The binder covers a stretch of helices and an adjoining loop on a putative quinol monooxygenase from Streptomyces. This surface mixes acidic side chains with a hydrophobic patch of leucine, methionine and phenylalanine. All structures and binding outcomes here are computed rather than measured.

Target sequence: MSVYVTTELKTRPEHTEQAVNKLREALPESLDHDGCEAIHLRRDQDDPTHIVSFTQWASRRDYENYLKWRTETGFMDEMDELFTDPQSITYFDTITGTTR

Starting nanobody: QVQLVESGGGLVQAGGSLRLSCAASGSISLIFTMGWYRQAPGKQRELVAAITLGGSTKYADSVKGRFTISRGNAKNTVYLQMNSLSVEDTAVYYCAAGTIFPFGNAYDEKYYQYWGQGTQVTVSS

Co-folded model of the target and the binder:
């Protein structure tokens, strides 16, 4: 059963466009990473500096391996100057779902 | 569950050197940062040095140029090389590990979930 993961980020206001562009450019490689099933990058309508990544993974371990890889390759260190706060990561099991 | 074990502390004369080691074991979850904090008698615990999984480092001003943090080949070990020690470096040194990447210069103690028991470093004049 898939694991759902949210990652919340807060940009520096003057760097929001740059941060969004770097994240957007990274998405294809992220989706190709083992166990990644879906990625949706979204902006808070009430706060343009609040960016949230909604992702779906085959397992929590797969997401953790992905984060380790992004950190080991220096991606997180490159992004450091663009954000004001530590990232907030939440892992979810699905209770139920309904679609049209 | 992560356990951190420090080693390498002891007594050293001023001007001397010590190398601290910290080994992480257990179910190593996503650790983004490892580092060293120290607490001298009567003082608040303070950051000494930290290193991210990607290799970026942070040092307290009081140790820049004298101390070097590094990560071992085993990836679950960090070292603190301490040179040109002075009596002001006397403290208990704690290894710490965090599961949060320190965006926004977030090296505060509250961002580190795992702590070692501490190792005493004593610098005699």
């Amino acid at each position: 059963m898939s694991v759902y993961v949210t990652t919340e980020l807060k940009t520096r206001p003057e760097h929001t466009e740059q941060a969004v562009n770097k994240l957007r450019e990274a998405l294809p490689e992220s989706l190709d990473h083992d166990g990644c099933e879906a990625i949706h990058l979204r902006r808070d309508q009430d706060d343009p500096t609040h960016i949230v990544s909604f992702t779906q993974w085959a397992s929590r371990r797969d997401y953790e391996n992905y984060l380790k890889w992004r950190t080991e390759t220096g991606f997180m260190d490159e992004m450091d100057e663009l954000f004001t706060d530590p990232q907030s990561i939440t892992y979810f099991d699905t209770i139920t779902g309904t679609t049209r | 569950q992560v356990q951190l074990v420090e080693s390498g502390g002891g007594l050293v004369q001023a001007g001397g050197s010590l190398r601290l080691s910290c080994a992480a074991s257990g179910s190593i979850s996503l650790i983004f940062t490892m580092g060293w904090y120290r607490q001298a008698p009567g003082k608040q615990r303070e950051l000494v040095a930290a290193i991210t999984l990607g290799g970026s480092t942070k040092y307290a001003d009081s140790v820049k140029g004298r101390f070097t943090i590094s990560r071992g080949n085993a990836k679950n070990t960090v070292y603190l090389q301490m040179n040109s020690l002075s009596v002001e470096d006397t403290a208990v040194y704690y290894c710490a590990a965090g599961t949060i990447f320190p965006f926004g210069n977030a090296y505060d103690e509250k961002y580190y979930q795992y702590w070692g028991q501490g190792t005493q470093v004593t610098v005699s004049s």

Numbering runs sequentially along each chain, without an antibody scheme. Of the nanobody's three binding loops, CDR1 lies against target Glu64, Leu67 and Thr71, while CDR2 meets Thr71, Glu72 and Asp77. CDR3 reaches the hydrophobic patch around target Met76 and the loop around Pro86. Each candidate is built from, and compared with, the working design, meaning the best so far. Replacements are always in the binder.

## Candidate 1: positions 32 and 104

Here Phe32 to Trp with Gly104 to Arg lowers predicted binding. Binder Phe32 rests on target Leu67 and Thr71, while Gly104 only grazes the surface near target Asp80. Both replacements add bulk that may not fit, but the variant cannot be placed reliably, so its contacts are unknown.

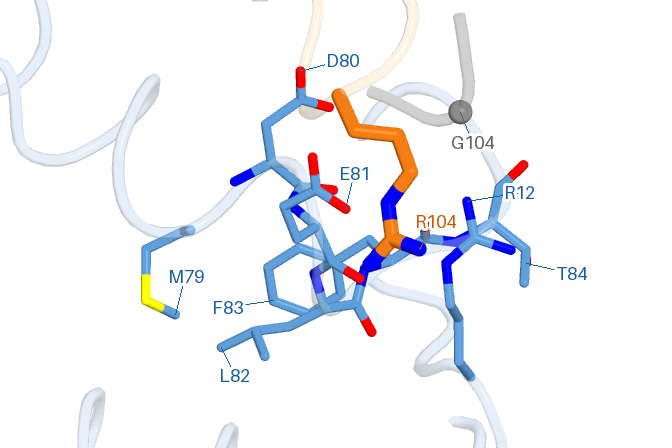
Gly104 to Arg laid onto the earlier pose, with the old residue gray, the new one orange and target residues, including Arg12, Asp80 and Phe83, blue. In every panel, a dashed line is a polar contact in that particular model; only those that persist from model to model count as bonds in the text.

## Candidate 2: positions 101 and 103

With Phe101 to Tyr and Phe103 to Ala present, the binder's hold is predicted to loosen greatly. In CDR3, Phe101 lies across target Thr71, Met76, Asp77 and Asp80, and Phe103 nestles among target Leu9, Met76, Met79 and Phe83. No dependable pose emerges, plausibly because alanine leaves that hydrophobic patch uncovered, though tyrosine's hydroxyl may also contribute.

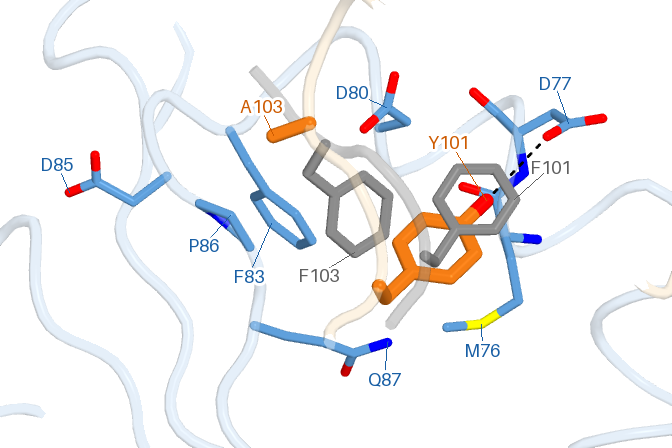
Phe101 to Tyr and Phe103 to Ala beside target Met76, Asp80 and Phe83.

## Candidate 3: positions 30, 53 and 104

Leu30 to Asn, Leu53 to Arg and Gly104 to Ala are together expected to be very detrimental to binding. Binder Leu30 touches target Glu64 and Leu67, and binder Leu53 touches target Thr71 and Glu72. Polar replacements may give up this helix packing, although the new arrangement is uncertain.

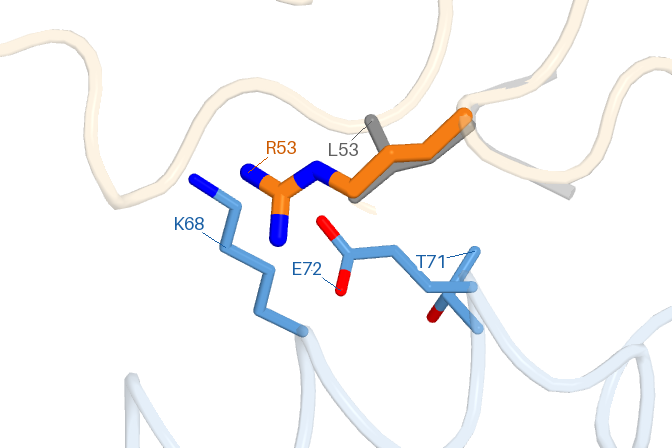
Leu53 to Arg on the earlier pose, near target Lys68, Thr71 and Glu72.

## Candidate 4: positions 53, 56 and 111

Leu53 to His, Ser56 to Asp and Tyr111 to Phe: a much worse predicted binder. Ser56 hydrogen-bonds to target Asp77, so aspartate could bring like charges together. The other replacements alter side chains resting on target Thr71 and Pro86, and without a trustworthy pose the cause stays open.

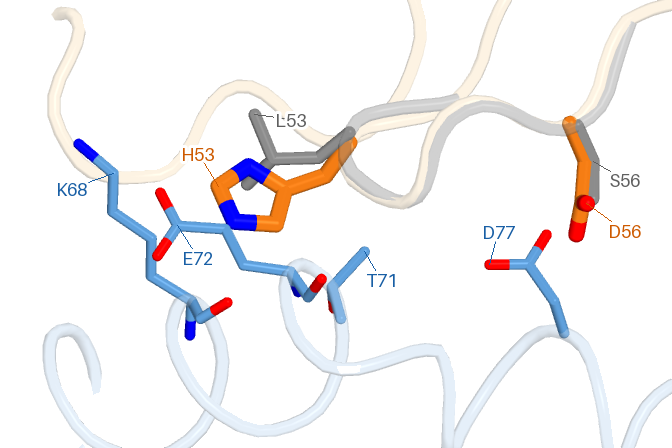
Leu53 to His and Ser56 to Asp on the earlier pose, near target Thr71, Glu72 and Asp77.

## Candidate 5: positions 28 and 30

The variant with Ile28 to Asp and Leu30 to Ile is predicted to engage the target more strongly than the working design. In CDR1, position 30 shifts from target Glu64 and Leu67 to Lys68, whose long hydrocarbon stem can suit isoleucine. Position 28 has no consistent contact before or after.

Elsewhere, binder Asn105 gains a hydrogen bond to the backbone of target Thr84, while binder Ser56 loses its bond to target Asp77 and binder Ala106 leaves target Pro86. These mixed changes do not clearly explain the gain. Both replacements are carried forward.

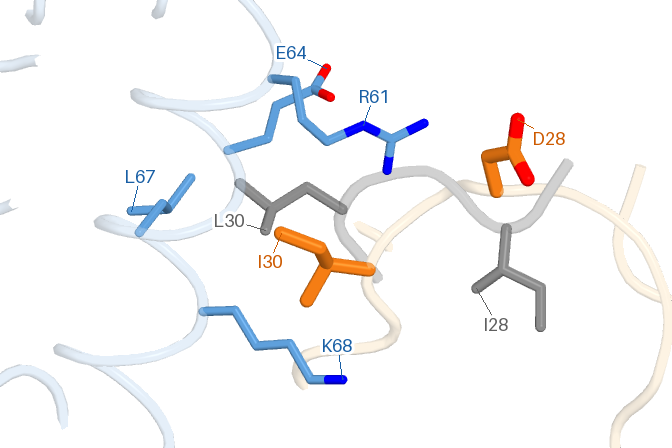
Ile28 to Asp and Leu30 to Ile with target Glu64, Leu67 and Lys68.

## Candidate 6: positions 54 and 104

Modelling Gly54 to Asp with Gly104 to Tyr suggests far poorer binding. Binder Gly54 skims target Thr71, Glu72 and Asp77, an acidic setting for another carboxylate. The backbone of binder Gly104 now hydrogen-bonds to target Asp80, an approach that a ring might obstruct. The variant finds no convincing placement.

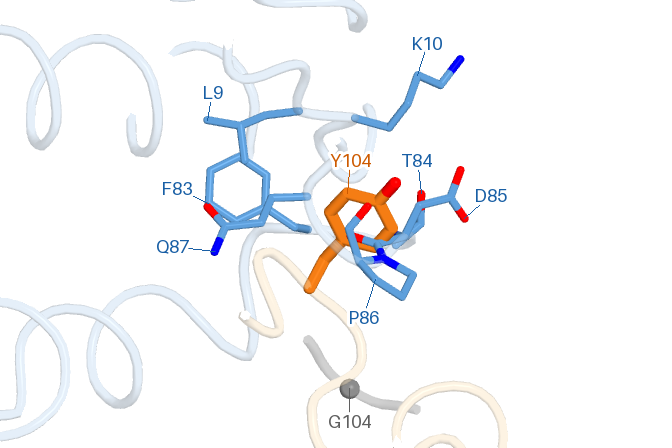
Gly104 to Tyr on the earlier pose, near target Leu9, Phe83 and Thr84.

## Candidate 7: positions 101 and 104

Here Phe101 to Ile with Gly104 to Arg sharply lowers predicted binding. Isoleucine removes the flat ring lying on target Met76. Arginine might seem a partner for target Asp80, but it could disturb the glycine's backbone bond to that residue. No reliable pose separates these possibilities.

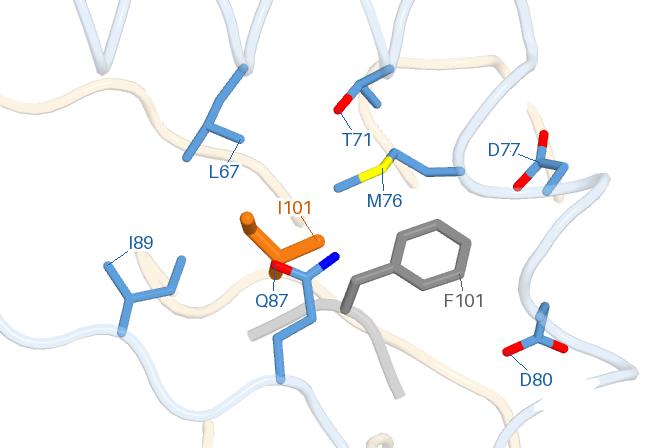
Phe101 to Ile among target Thr71, Met76, Asp77 and Asp80.

## Candidate 8: positions 56 and 104

Given Ser56 to Asn and Gly104 to Lys, the binder's modelled grip loosens greatly. Ser56 sits against target Asp77, and Gly104 bonds to target Asp80. The new contacts are unresolved, but room or backbone flexibility at binder position 104 may matter more than a complementary charge.

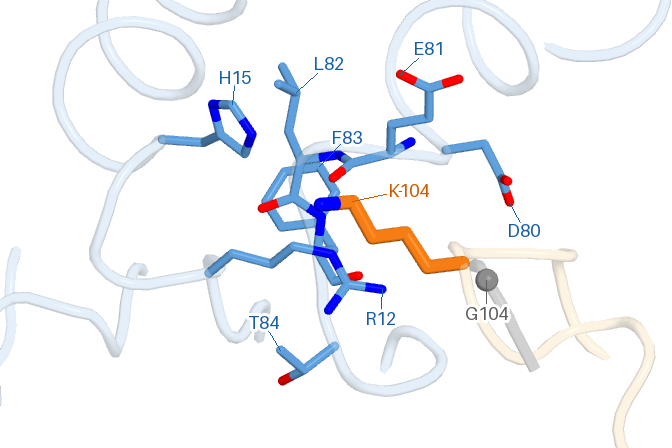
Gly104 to Lys on the earlier pose, near target Arg12, Asp80 and Glu81.

## Candidate 9: positions 30 and 32

Ile30 to Pro with Phe32 to Trp is expected to harm binding severely. These CDR1 residues cover target Lys68, Leu67 and Thr71. Proline restricts the backbone and tryptophan needs more space, so either could unseat the loop, though the variant's position is unclear.

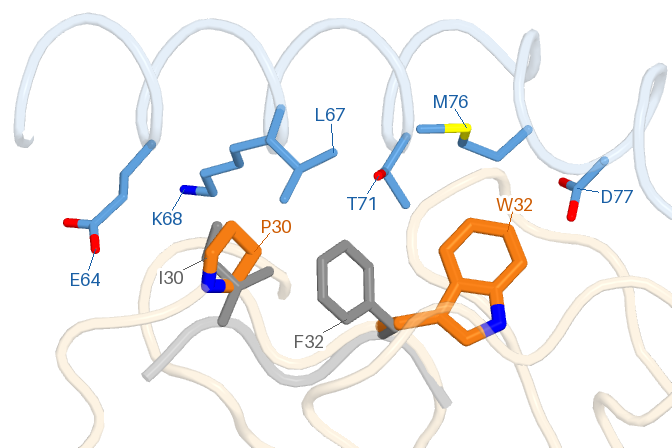
Ile30 to Pro and Phe32 to Trp beside target Leu67, Lys68 and Thr71.

## Candidate 10: positions 101 and 102

Phe101 to Trp and Pro102 to Asn: a much better predicted binder. Trp101 keeps the packing on target Thr71, Met76, Asp77 and Asp80, adds a hydrogen bond to Asp80, and meets Gln87 through packing and a bond between backbones. Its indole offers both a broad face and an NH donor, a good match for a hydrophobic surface edged with acids. Asn102 settles against target Pro86, which the proline only brushed.

Binder Gly54 gains a backbone bond with target Thr71, and binder Ser56 recovers its bond to target Asp77. Binder Phe103 trades target Pro86 for Thr84, while binder Asn105 loses its hydrogen bond and Tyr111 its packing. Both replacements join the working design and share the credit.

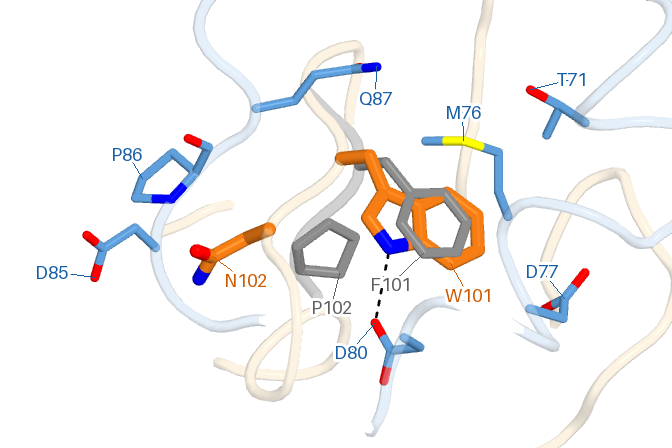
Phe101 to Trp and Pro102 to Asn with target Met76, Asp80, Pro86 and Gln87.

## Candidate 11: positions 54 and 104

The variant with Gly54 to His and Gly104 to Lys is computed to engage the target far less strongly. These glycines bond backbone to backbone with target Thr71 and Asp80, respectively. Such close approaches probably leave little room for side chains, and no credible pose results.

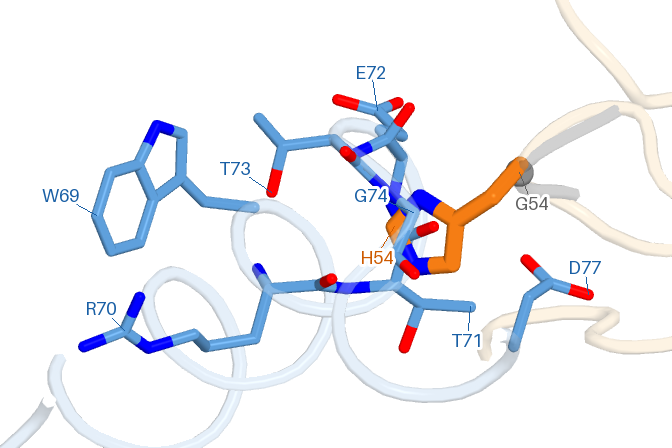
Gly54 to His on the earlier pose, near target Thr71, Glu72 and Gly74.

## Candidate 12: positions 30 and 104

Modelling Ile30 to Trp with Gly104 to Lys points to much poorer binding. Binder Ile30 now touches both target Leu67 and Lys68, where tryptophan may be too large. Lysine again risks the backbone bonds to target Asp80. The complex is too uncertain to tell which matters more.

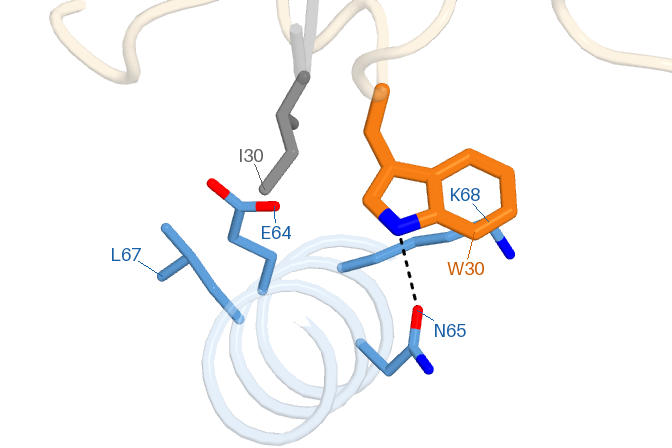
Ile30 to Trp beside target Glu64, Leu67 and Lys68.

## Candidate 13: positions 101 and 111

Here Trp101 to Tyr with Tyr111 to Trp greatly reduces predicted binding. Binder Tyr111 has no lasting target contact, so suspicion falls on position 101, where tyrosine may not reproduce the indole's packing and bond to target Asp80. No firm pose is available to check this.

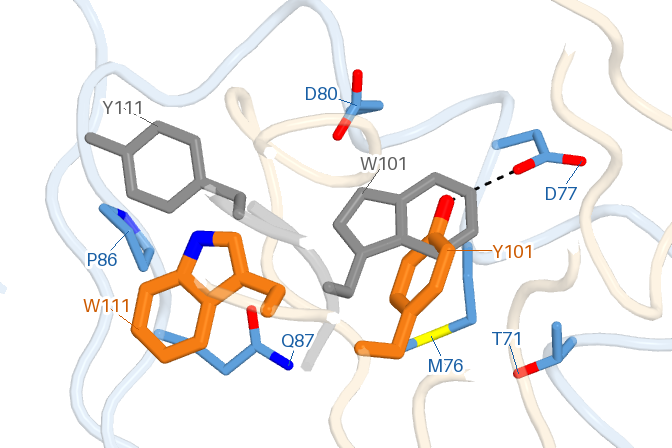
Trp101 to Tyr and Tyr111 to Trp with target Met76, Asp80 and Pro86.

## Candidate 14: positions 54, 102 and 103

With Gly54 to Asn, Asn102 to Ser and Phe103 to Tyr in place, the binder's hold is expected to weaken drastically. The original residues meet the target at the Thr71 backbone, Pro86 and the hydrophobic patch, respectively. The new geometry is unsettled, but burying a hydroxyl near target Met76 and Met79 is one possible cost.

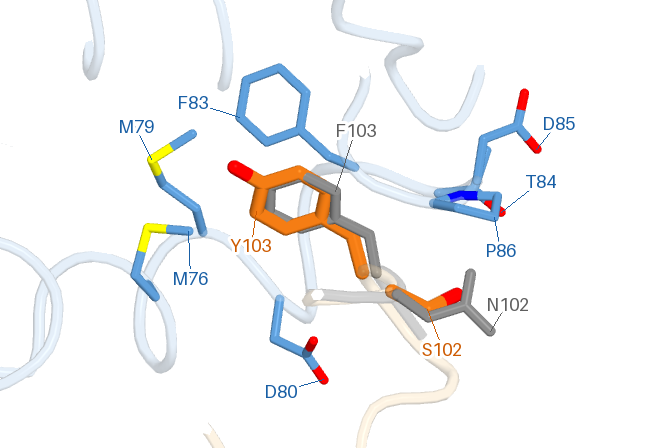
Asn102 to Ser and Phe103 to Tyr near target Met79, Phe83 and Pro86.

## Candidate 15: positions 32 and 56

Phe32 to Asn with Ser56 to Tyr is predicted to be highly unfavorable for binding. Asparagine lacks the ring that covers target Leu67 and Thr71, and tyrosine moves the hydroxyl that bonds to target Asp77 much farther out. Both contacts may suffer, though the variant yields no clear pose.

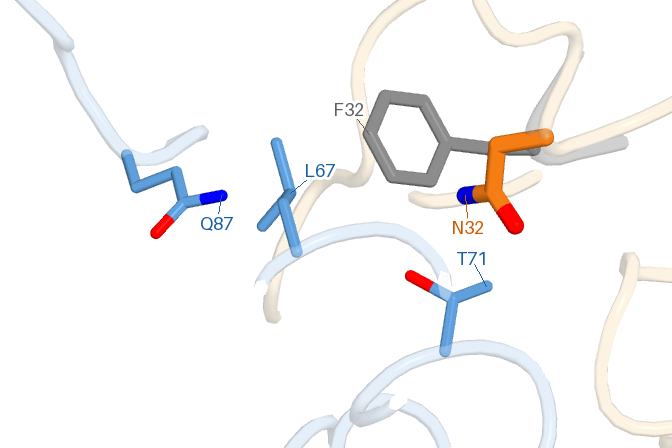
Phe32 to Asn beside target Leu67, Thr71 and Gln87.

## Candidate 16: positions 30 and 101

Ile30 to Leu and Trp101 to Phe: a far worse binder in the prediction. Both restore starting residues. Leucine changes the shape presented to target Leu67 and Lys68, and phenylalanine's ring has no NH to offer target Asp80. Either might matter, as the binder no longer docks convincingly.

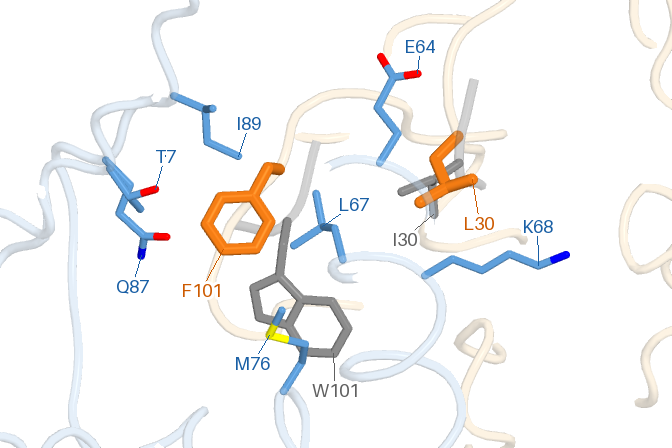
Ile30 to Leu and Trp101 to Phe with target Leu67, Lys68, Met76 and Gln87.

## Candidate 17: positions 56, 100 and 106

The variant with Ser56 to Arg, Ile100 to Glu and Ala106 to Asn is predicted to bind more strongly than the working design. Arg56 still lies against target Asp77, hydrogen-bonds to its backbone and reaches target Glu81 to form a salt bridge. Asn106 hydrogen-bonds to target Asp80, which alanine scarcely reached. Glu100 makes no stable contact, where isoleucine grazed target Pro86 and Gln87.

The new partners for the target's acids offer the likeliest explanation, though none is tested alone. All three replacements are carried forward.

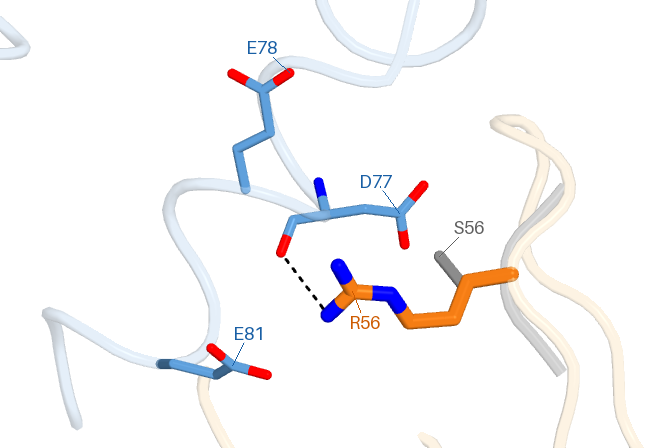
Ser56 to Arg beside target Asp77, Glu78 and Glu81.

## Candidate 18: positions 30 and 103

Modelling Ile30 to Leu with Phe103 to Tyr suggests much weaker binding. Leucine keeps the contacts with target Leu67 and Lys68. Tyrosine stays in the hydrophobic patch but loses the packing on target Met76 and the backbone bond with target Asp85, which hints that its hydroxyl fits poorly.

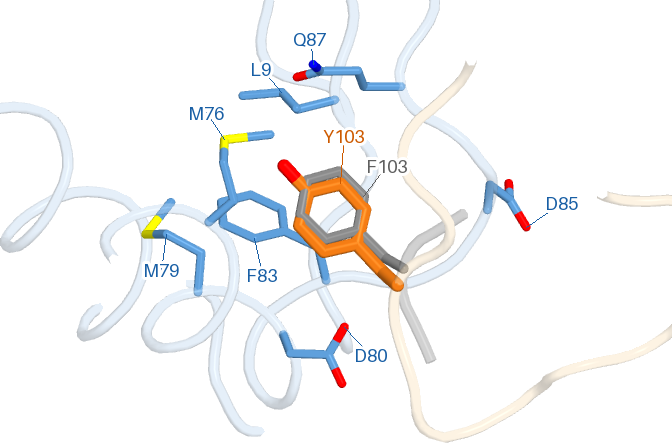
Phe103 to Tyr among target Leu9, Met76, Met79 and Phe83.

## Candidate 19: positions 33 and 101

Here Thr33 to Ile with Trp101 to Phe lowers predicted binding steeply. Neither residue at position 33 holds a target contact. Phe101 keeps target Met76 but shifts toward Leu67 and Ile89, giving up the hydrogen bonds with Asp80 and Gln87. Binder Asn106 also loses its bond to target Asp80. New polar contacts from binder Arg56, Phe103 and Tyr111 apparently do not compensate.

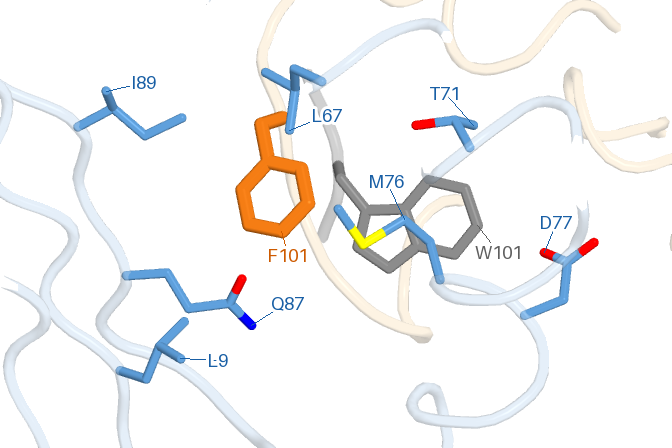
Trp101 to Phe among target Leu67, Met76, Gln87 and Ile89.

## What this target wants

Candidate 17 is the best design overall, with a confidently modelled interface and far better predicted binding than the start. It carries Ile28 to Asp, Leu30 to Ile, Ser56 to Arg, Ile100 to Glu, Phe101 to Trp, Pro102 to Asn and Ala106 to Asn.

Final sequence: QVQLVESGGGLVQAGGSLRLSCAASGSDSIIFTMGWYRQAPGKQRELVAAITLGGRTKYADSVKGRFTISRGNAKNTVYLQMNSLSVEDTAVYYCAAGTEWNFGNNYDEKYYQYWGQGTQVTVSS

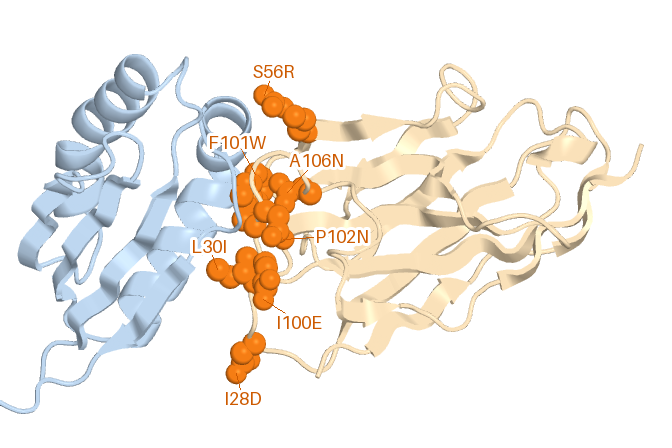
The final complex, with the target pale blue, the binder pale orange and side chains that differ from the start as orange spheres.

The predictions favor an aromatic core in CDR3: Trp101 to cover target Met76 and bond to Asp80, and Phe103 to occupy the target's hydrophobic patch. Between them, binder Asn102 rests on target Pro86. Binder Ile30, Phe32 and Leu53 supply nonpolar packing along the target helix from Leu67 to Glu72. Around this core, the models favor hydrogen-bond donors and positive charge, with binder Thr52, Arg56 and Asn106 meeting target Asp77, Glu81 and Asp80.

They also favor glycine at binder positions 54 and 104, where the backbone itself bonds to the target and every candidate with a replacement fares worse. Because replacements always come in groups, these preferences remain inferences. With that caution, the predictions argue against adding side chains at those glycines, shrinking Trp101, trimming Phe103 or giving it a hydroxyl, replacing Phe32, and placing an acid opposite target Asp77.